Reading a nanobody's interface with ENPP4

A tryptophan, followed directly by two glutamates and then a short helix, is the landmark of this site on human ENPP4 (UniProt Q9Y6X5). The binder is a nanobody of 127 residues.

Target sequence: LPPKLLLVSFDGFRADYLKNYEFPHLQNFIKEGVLVEHVKNVFITKTFPNHYSIVTGLYEESHGIVANSMYDAVTKKHFSDSNDKDPFWWNEAVPIWVTNQLQENRSSAAAMWPGTDVPIHDTISSYFMNYNSSVSFEERLNNITMWLNNSNPPVTFATLYWEEPDASGHKYGPEDKENMSRVLKKIDDLIGDLVQRLKMLGLWENLNVIITSDHGMTQCSQDRLINLDSCIDHSYYTLIDLSPVAAILPKINRTEVYNKLKNCSPHMNVYLKEDIPNRFYYQHNDRIQPIILVADEGWTIVLNESSQKLGDHGYDNSLPSMHPFLAAHGPAFHKGYKHSTINIVDIYPMMCHILGLKPHPNNGTFGHTKCLLVDQWCI

Starting nanobody: QVQLVESGGGLVQPGGSLRLSCVASGFTFSAREFTAIGWFRQAPGKEREGLSDIQGRSVSYTSYSDSVKGRFTISRDNAKNTVYLQMNSLKPEDTAVYYCAAGEYVRRSDEFTYDYWGQGTQVTVSS

Predicted complex (target, then binder):
């Protein structure tokens, strides 16, 4: 039978939380597996784009989920809470669970991973949960383990998503040691429960498990606001997304809008679409707006009002505060190996290798992750 | 049907104390990790101000605005599905209608959205 893989995301888990807080269960997981200390994610460093990049191996411009809020100028559709399940948004790429379950005698299962409750290329995960944040981690884990253990055809690829520490990171900020310590301790307990459940069901020895995240979190402040309304009248543009990367659709001449914005704040970079730095790989999609504004770390773009967030993400993907980690355990992985850095897009070709799938064209480099794997030569 | 009912308001002298209660029905807040119950107030002619909230299922997380930190304490009684706001060292500027509200975390917008509100209870602090 083909190898099995469980991919777990704890949203907003900043890489240096591992150094600054105690994780006895996660450390035991790492001790018997592998750790990648930093994962360089894709710009913009937001939840939907980065989760889709993990499972497609593609930059955002290539997979089409370019932000959490989007506008497609060709179809005039808005990506919103009421239509984020429209396959139109997701169909510019083929995620790994679709490729997996189209193989003979294979199924895929999902508990809340972004996109898994959408029929992508007319194919929805064989077993899935509709997104609902009220569903406990225990219930998500119960469903995933039930499907891994009792499905025909067998589930060979599964995903599991949890909203912490992202939710608390936004609410309290990463510098709130008291609340973040409690959140991160709870997450470590959940990892312990996960491992214990897999052992009790007899899955642990033959299941590959990846624990990762989509991005980190940086501290925000009411002292670090950029008031967009003080720089430009909102009648000159349509606002597609606000902070920390604003997406601006001009209603008048684009150059005129750019000129009104370019000196708005020393803490914000203003880019015409063609001038977006090449290192972002964030230009070649119609859903990327003609002007974007990129705030400096810890700064918030607002419309003449205060922000309730004490932590945020979405900033430049070169910032260490935006980077998550990756840990893995299972028969495909070495024991006790630590690696410094990979790109988030490298996870996809590695997963395809583990599952024996032919990867679709992608931006990942298999060579970056081969040292994690027991069946590969590592120099 | 989700309902929130505040009680415990009234008239109090400066320096005094009041305890507000918010009873929830139609859901069990302690069974939901990403639901927060918050206290807000609105004085005449002013915008609504967030004061404090409590969140979590097995572990409670609390926050306070600077205007009330150290004077107000939020707590909950899971058996009664009730959240409390203990208000001490009250000042005339604390005079307002006090509301409780329930919010859910929305991952796409990265924030708690408070969609369910109580009717409010009047607190008046005067000498």
């Amino acid at each position: 039978l083909p190898p099995k893989l469980l991919l777990v995301s704890f949203d907003g888990f900043r890489a240096d939380y591992l150094k600054n807080y105690e994780f006895p269960h996660l450390q035991n997981f790492i001790k018997e597996g592998v750790l990648v200390e930093h994962v360089k994610n894709v710009f913009i460093t937001k939840t939907f784009p980065n989760h889709y990049s993990i499972v497609t191996g593609l930059y955002e411009e290539s997979h089409g989920i370019v932000a959490n809020s989007m506008y497609d100028a060709v179809t005039k559709k808005h990506f919103s809470d009421s239509n984020d399940k429209d396959p139109f948004w997701w169909n510019e790429a083929v995620p790994i669970w679709v490729t997996n379950q189209l193989q003979e005698n294979r199924s895929s299962a999902a508990a809340m991973w972004p996109g898994t409750d959408v029929p992508i290329h007319d194919t929805i995960s064989s077993y899935f949960m509709n997104y609902n944040s009220s569903v406990s981690f225990e219930e998500r884990l119960n469903n995933i383990t039930m499907w891994l253990n009792n499905s025909n055809p067998p589930v060979t690829f599964a995903t599991l998503y949890w909203e912490e520490p992202d939710a608390s990171g936004h609410k309290y900020g990463p510098e709130d040691k008291e609340n973040m310590s409690r959140v991160l301790k709870k997450i470590d307990d959940l990892i312990g429960d996960l491992v214990q459940r897999l052992k009790m069901l007899g899955l642990w020895e033959n299941l590959n498990v990846i624990i990762t995240s989509d991005h980190g979190m940086t501290q925000c402040s009411q002292d670090r606001l950029i008031n967009l309304d003080s720089c430009i009248d909102h009648s000159y543009y349509t606002l597609i997304d606000l902070s920390p990367v604003a997406a601006i659709l001009p209603k008048i001449n684009r150059t005129e809008v750019y000129n009104k914005l370019k000196n708005c704040s020393p803490h914000m970079n203003v880019y015409l679409k063609e001038d977006i730095p090449n290192r972002f790989y964030y230009q070649h999609n119609d859903r990327i707006q003609p002007i974007i504004l990129v705030a400096d770390e810890g700064w918030t773009i607002v419309l003449n009002e205060s922000s309730q967030k004490l932590g945020d993400h979405g900033y430049d993907n070169s910032l260490p505060s935006m980077h998550p980690f990756l840990a893995a355990h299972g028969p495909a992985f070495h024991k006790g190996y630590k690696h410094s850095t990979i790109n988030i897009v490298d996870i996809y070709p590695m997963m395809c290798h583990i599952l024996g799938l032919k990867p679709h064209p992608n931006n990942g480099t298999f060579g970056h992750t081969k040292c994690l794997l027991v069946d590969q030569w590592c120099i | 049907q989700v309902q929130l009912v505040e009680s415990g308001g009234g008239l109090v002298q400066p320096g005094g104390s009041l305890r507000l209660s918010c009873v929830a029905s139609g859901f069990t807040f302690s069974a939901r990790e990403f639901t927060a119950i918050g206290w807000f107030r609105q004085a005449p002619g002013k915008e609504r101000e967030g004061l404090s909230d409590i969140q979590g299922r097995s572990v409670s997380y609390t926050s306070y605005s600077d205007s009330v930190k150290g004077r107000f304490t939020i707590s909950r009684d899971n058996a009664k599905n009730t959240v409390y706001l203990q208000m001490n060292s009250l000042k005339p500027e604390d005079t307002a209608v006090y509301y409780c509200a329930a919010g859910e975390y929305v991952r796409r917008s990265d924030e708690f959205t408070y969609d369910y509100w109580g009717q409010g209870t009047q607190v008046t602090v005067s000498s």

All structures and outcomes here are computed from models of the interface, not measured. Numbering runs sequentially along each chain, without an antibody scheme. Each step mutates the nanobody and is compared with the baseline, the best design so far.

Q: Should I expect Glu33Ser + Asp110His to boost binding?

A: No, expect a large decline, with no reliable pose. In the baseline, CDR1's Glu33 rests against target Trp162, while CDR3's Asp110 forms a salt bridge with target Lys46 and hydrogen-bonds to target His170. Losing either anchor could explain the result.

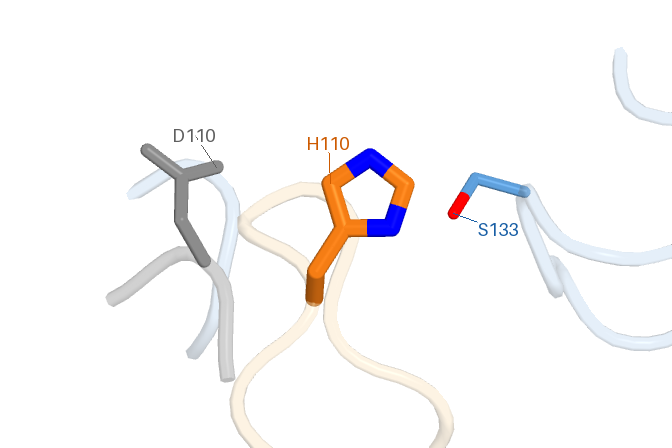
Asp110His near target Ser133, with the baseline overlaid on the new pose, the old side chain gray, the new one orange and target residues blue. The close-ups each come from a single predicted structure, whose polar contacts are dashed; some don't hold up in repeat predictions, and the text doesn't count them.

Q: Up, down or flat: how does Arg32Ser + Glu33Asp affect binding?

A: Slightly up in the prediction, and this becomes the baseline. In CDR1, Ser32 settles against target Ser134, which arginine only grazes, and Asp33 keeps the contact with target Trp162. Binder Arg57 gains a hydrogen bond to the backbone of target Ser134, though binder Ser58 loses one to target Lys186. Shorter side chains may let the loop sit closer.

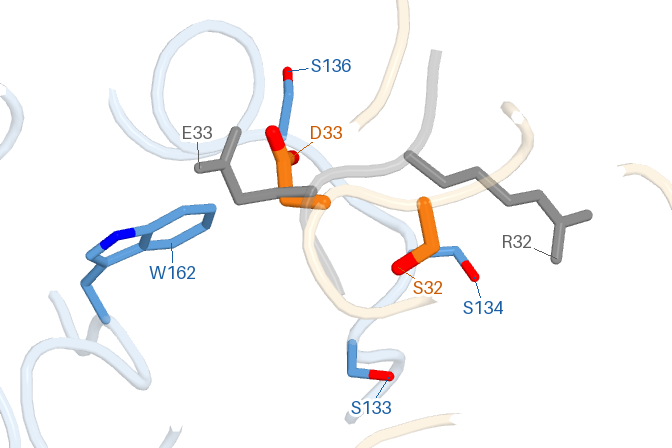
Arg32Ser + Glu33Asp beside target Ser134 and Trp162.

Q: Is Val59Met + Arg108Asn a stronger binder than the baseline, or a weaker one?

A: A weaker one, as modelled. CDR3's Arg108 forms a salt bridge with target Asp81 and hydrogen bonds with target Asn68. Asparagine loses these, though it still touches target Phe48 and Asp81. Position 59, in CDR2, has no lasting contact either way, so suspicion falls on Asn108.

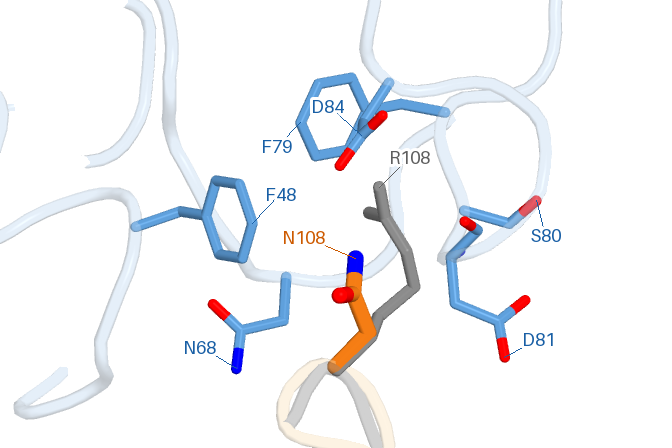
Arg108Asn among target Phe48, Asn68 and Asp81.

Q: Ala36Ile + Phe112Asp: keep or toss, binding-wise?

A: Toss; predicted binding worsens greatly, and the pose becomes uncertain. CDR3's Phe112 lies against target Ala167 and Lys171, and CDR1's Ala36 just brushes that lysine. Aspartate could complement lysine's charge but cannot cover its hydrocarbon stem as a ring does. Isoleucine may also crowd the area.

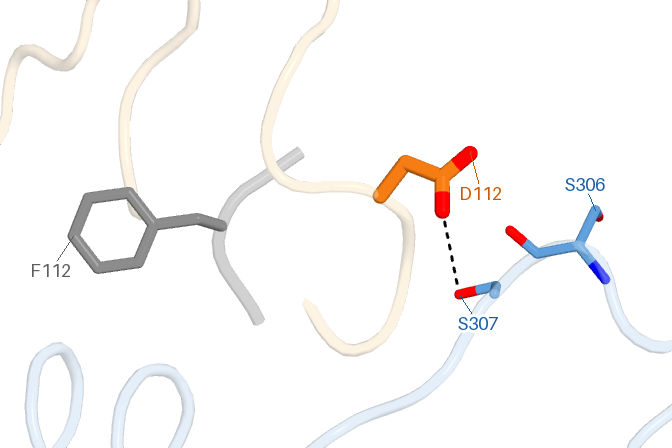
Phe112Asp near target Ser306 and Ser307, with the baseline overlaid on the new pose.

Q: If Tyr105Ser were the only difference from the baseline, would binding remain the same?

A: No, it is predicted to fall sharply, leaving no dependable pose. CDR3's Tyr105 lays its ring against target Glu163, Ala167 and His170 and hydrogen-bonds to target Asp166. Serine also has a hydroxyl, but presumably lacks both the reach and the surface to stand in.

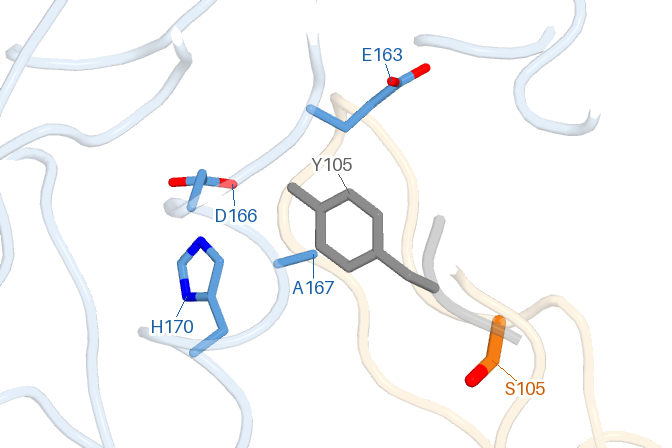
Tyr105Ser with target Glu163, Asp166, Ala167 and His170.

Q: If Val59Met + Arg108His were adopted, would it be worth keeping for binding?

A: Not especially; computed binding barely changes, and the baseline stays. His108 gives up the salt bridge but remains against target Phe48, hydrogen-bonding to target Asp84 and the backbones of Asn68 and Ser80. Met59 again finds no steady partner. Since the asparagine variant also carries Met59, histidine is the better of those two replacements, perhaps through these compensating bonds.

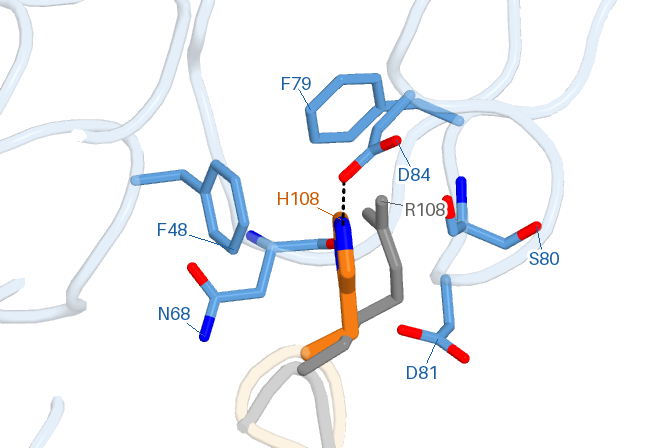
Arg108His among target Phe48, Asn68, Ser80 and Asp84.

Q: Should I expect Ser32Arg + Asp33Val to boost binding?

A: No, expect a steep decline, with no convincing placement on the target. Arg32 restores the starting residue, so this variant differs from the start only by Val33. Glutamate and aspartate both sit against target Trp162. Valine's branched shape or lack of charge may unsettle the loop, though the contacts do not say which.

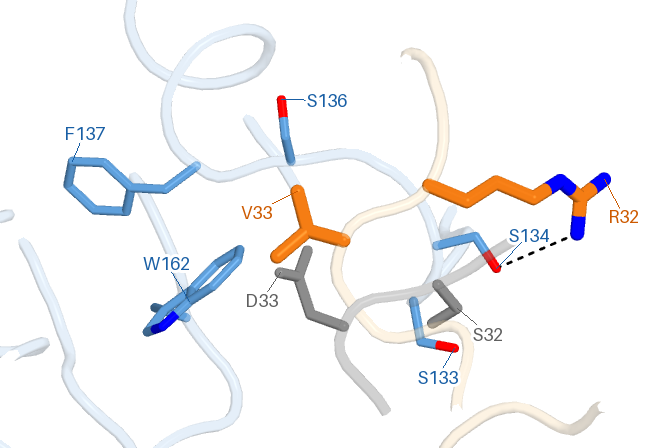
Ser32Arg + Asp33Val near target Ser134, Phe137 and Trp162.

Q: Up, down or flat: how does Val59Glu + Arg108Gly affect binding?

A: Up, by prediction, and both mutations enter the baseline. Gly108 keeps only a backbone hydrogen bond to target Asn68, and Glu59 has no steady contact here. Elsewhere, binder Arg107 gains a salt bridge with target Asp84 and binder Glu104 a hydrogen bond to target Ser133, while binder Asp110 loses contacts with target His170. Glycine's flexibility may let CDR3 resettle, but neither mutation is tested alone.

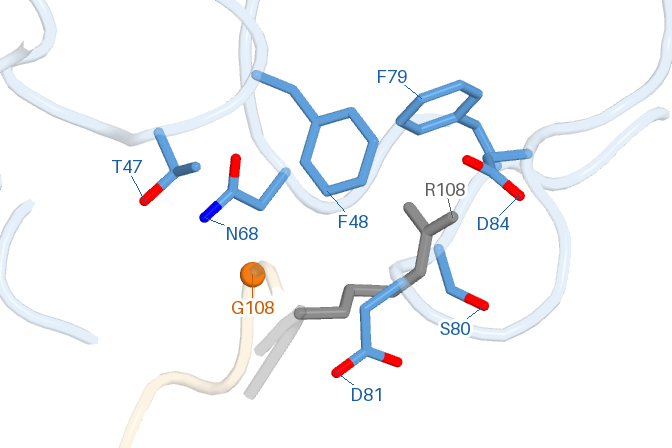
Arg108Gly with target Phe48, Asn68, Asp81 and Asp84.

Q: Is Phe34Glu + Gly108Arg a stronger binder than the baseline, or a weaker one?

A: A far weaker one in the model, without a trustworthy pose. CDR1's Phe34 nestles among target Ser133, Trp162, Glu163, Glu164 and Ala167. Glutamate removes the ring and brings negative charge toward two acids. That is the likelier cause, since earlier baselines accommodate Arg108.

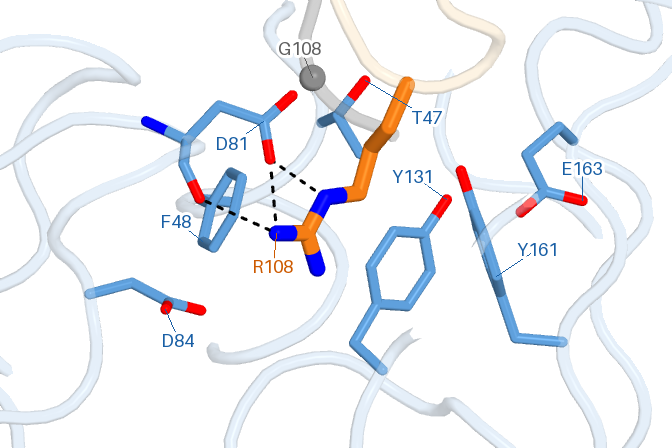
Gly108Arg near target Phe48, Asp81 and Asp84.

Q: Phe34Leu + Gln55Ser: keep or toss, binding-wise?

A: Toss; modelled binding worsens. Leu34 is still hydrophobic but no longer reaches target Trp162 or Ala167. In CDR2, Ser55 loses glutamine's hydrogen bond to target Lys171 and only skims the surface. Both replacements may be too small, and their effects cannot be separated.

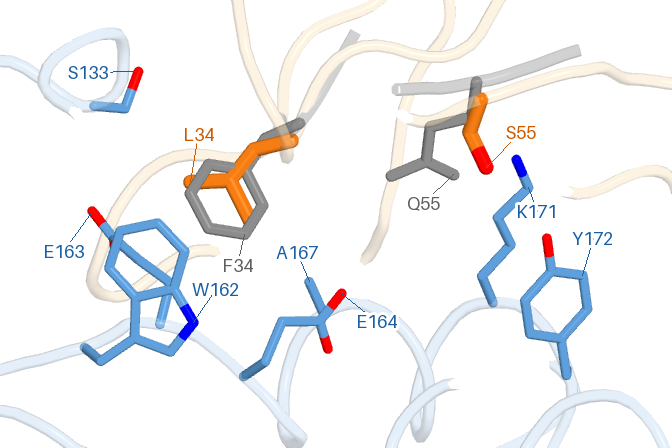
Phe34Leu + Gln55Ser facing target Trp162, Ala167 and Lys171.

Q: If Asp53Trp + Gln55Lys were the only difference from the baseline, would binding remain the same?

A: No, a large decrease is predicted. These CDR2 mutations remove Asp53's salt bridge and Gln55's hydrogen bond to target Lys171. Trp53 instead leans on that lysine and bonds to target Gln308, while Lys55 engages target Glu164 and Ser168. The new contacts apparently cannot make up for leaving the target lysine without its acidic partner.

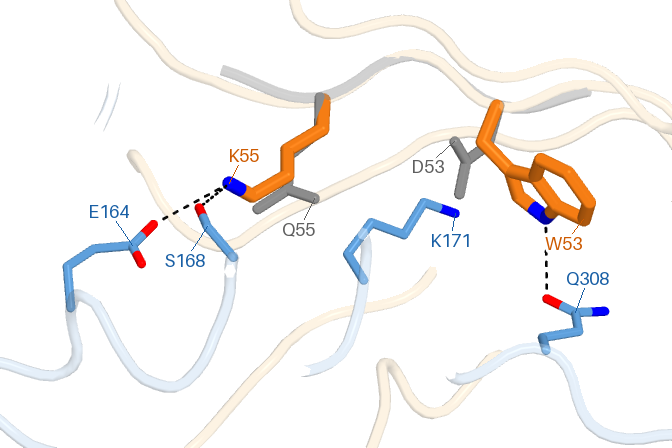
Asp53Trp + Gln55Lys with target Glu164, Ser168, Lys171 and Gln308, the baseline overlaid on the new pose.

Q: If Tyr105Phe + Arg107Trp were adopted, would it be worth keeping for binding?

A: No, computed binding declines greatly, and the pose shifts. Phe105 lacks the hydroxyl that bonds to target Asp166. Trp107 still touches target Tyr131 but loses arginine's salt bridge with target Asp84 and its contacts with target Phe48, Pro114 and Tyr161. The missing hydroxyl, the bulky indole or both could be responsible.

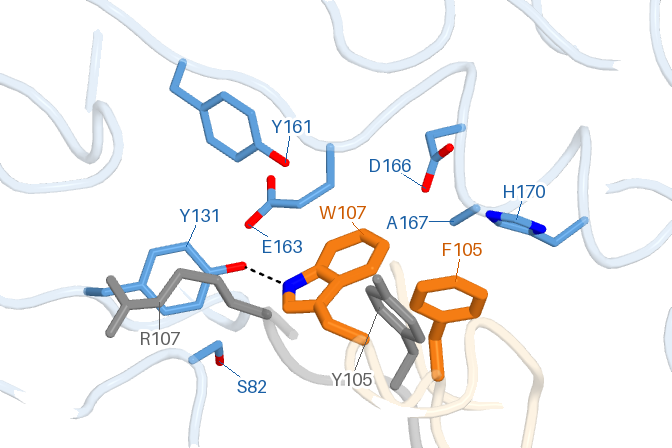
Tyr105Phe + Arg107Trp near target Tyr131, Asp166 and His170, with the baseline overlaid on the new pose.

Q: Should I expect Gln55Tyr + Phe112Trp to boost binding?

A: Yes, a large boost is predicted, and the pair joins the baseline. Tyr55 trades glutamine's hydrogen bond to target Lys171 for one to target Ser168, and lies against target Lys171 and Tyr172. Where Phe112 now only grazes the lysine, Trp112 covers it and hydrogen-bonds to the backbone of target Ala167. Binder Asp53 keeps its salt bridge, so the rings plausibly shelter the lysine's stem while its charge stays paired.

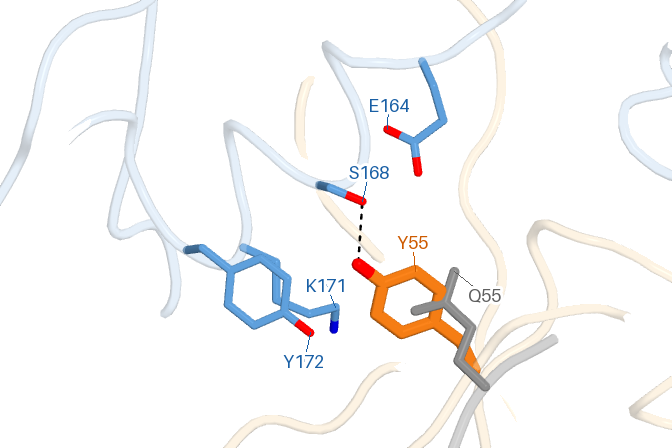
Gln55Tyr beside target Ser168, Lys171 and Tyr172.

Q: Up, down or flat: how does Ser60Asp + Tyr105Gly affect binding?

A: Far down in the prediction, with no settled pose. CDR2's Ser60 has no persistent target contact, whereas glycine strips away Tyr105's ring and its bond to target Asp166. This echoes Tyr105Ser, although Asp60 may contribute.

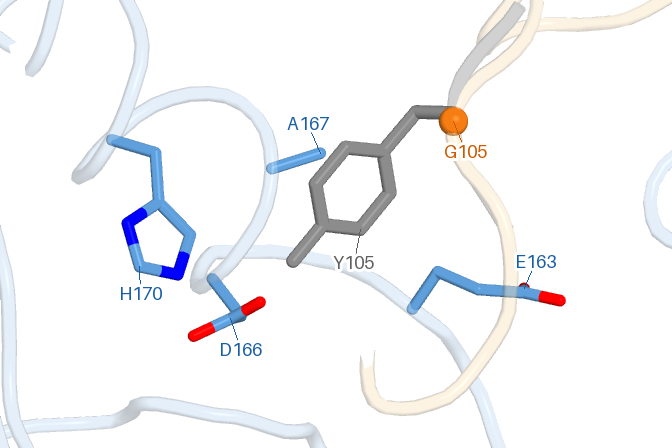
Tyr105Gly with target Glu163, Asp166, Ala167 and His170.

Q: Is Arg107Val a stronger binder than the baseline, or a weaker one?

A: Neither; it is predicted to bind about equally, and the baseline stays. Valine gives up arginine's salt bridge with target Asp84 and its aromatic neighbours, touching target Thr47 and Glu163 instead. Arginine's benefits may be offset by its closeness to the positive target Lys85 and the cost of shedding water. A well-connected residue is not necessarily indispensable.

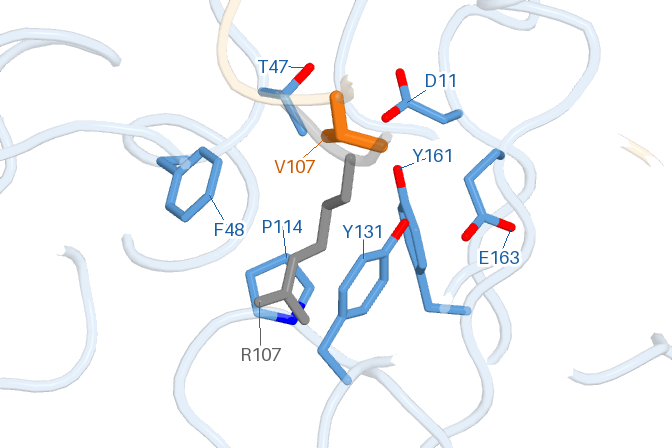
Arg107Val among target Thr47, Phe48, Tyr131 and Glu163.

The best design of the series carries Arg32Ser + Glu33Asp + Gln55Tyr + Val59Glu + Arg108Gly + Phe112Trp. It ranks far above the start in predicted binding, and its interface is modelled with confidence.

Final sequence: QVQLVESGGGLVQPGGSLRLSCVASGFTFSASDFTAIGWFRQAPGKEREGLSDIYGRSESYTSYSDSVKGRFTISRDNAKNTVYLQMNSLKPEDTAVYYCAAGEYVRGSDEWTYDYWGQGTQVTVSS

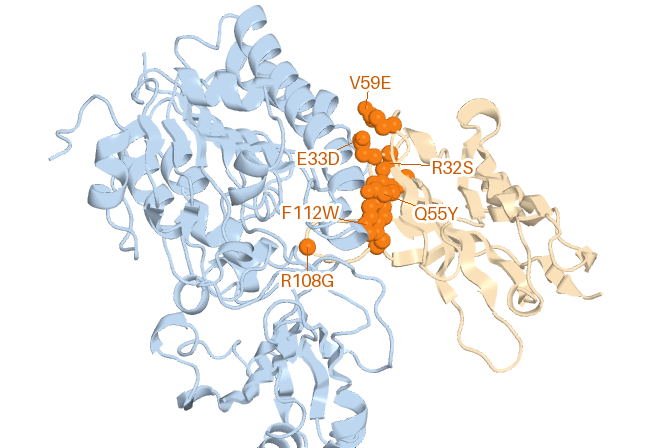
The final complex, with the target pale blue, the binder pale orange and side chains that differ from the start as orange spheres.

The predictions favor a binder that grips the target helix from Asp166 to Tyr172 with aromatic side chains that also form hydrogen bonds. Binder Tyr105 has the most direct support. Binder Tyr55 and Trp112, favored as a pair, flank target Lys171, while binder Asp53 matches its charge. Beside target Trp162, the models prefer phenylalanine at binder position 34 and an acid at 33. In the final model, binder Asp110 pairs with target Lys46 and binder Glu59 with target Lys186, though neither is tested alone.

Binder positions 107 and 108 allow more freedom: arginine or valine serves at 107, and glycine, arginine or histidine at 108, where asparagine fares worse. The predictions argue against shrinking binder Tyr105 or placing valine at 33. Less directly, they also disfavor replacing the binder's rings at 34 and 112 with acids, or taking the acidic partners away from target Lys46 and Lys171.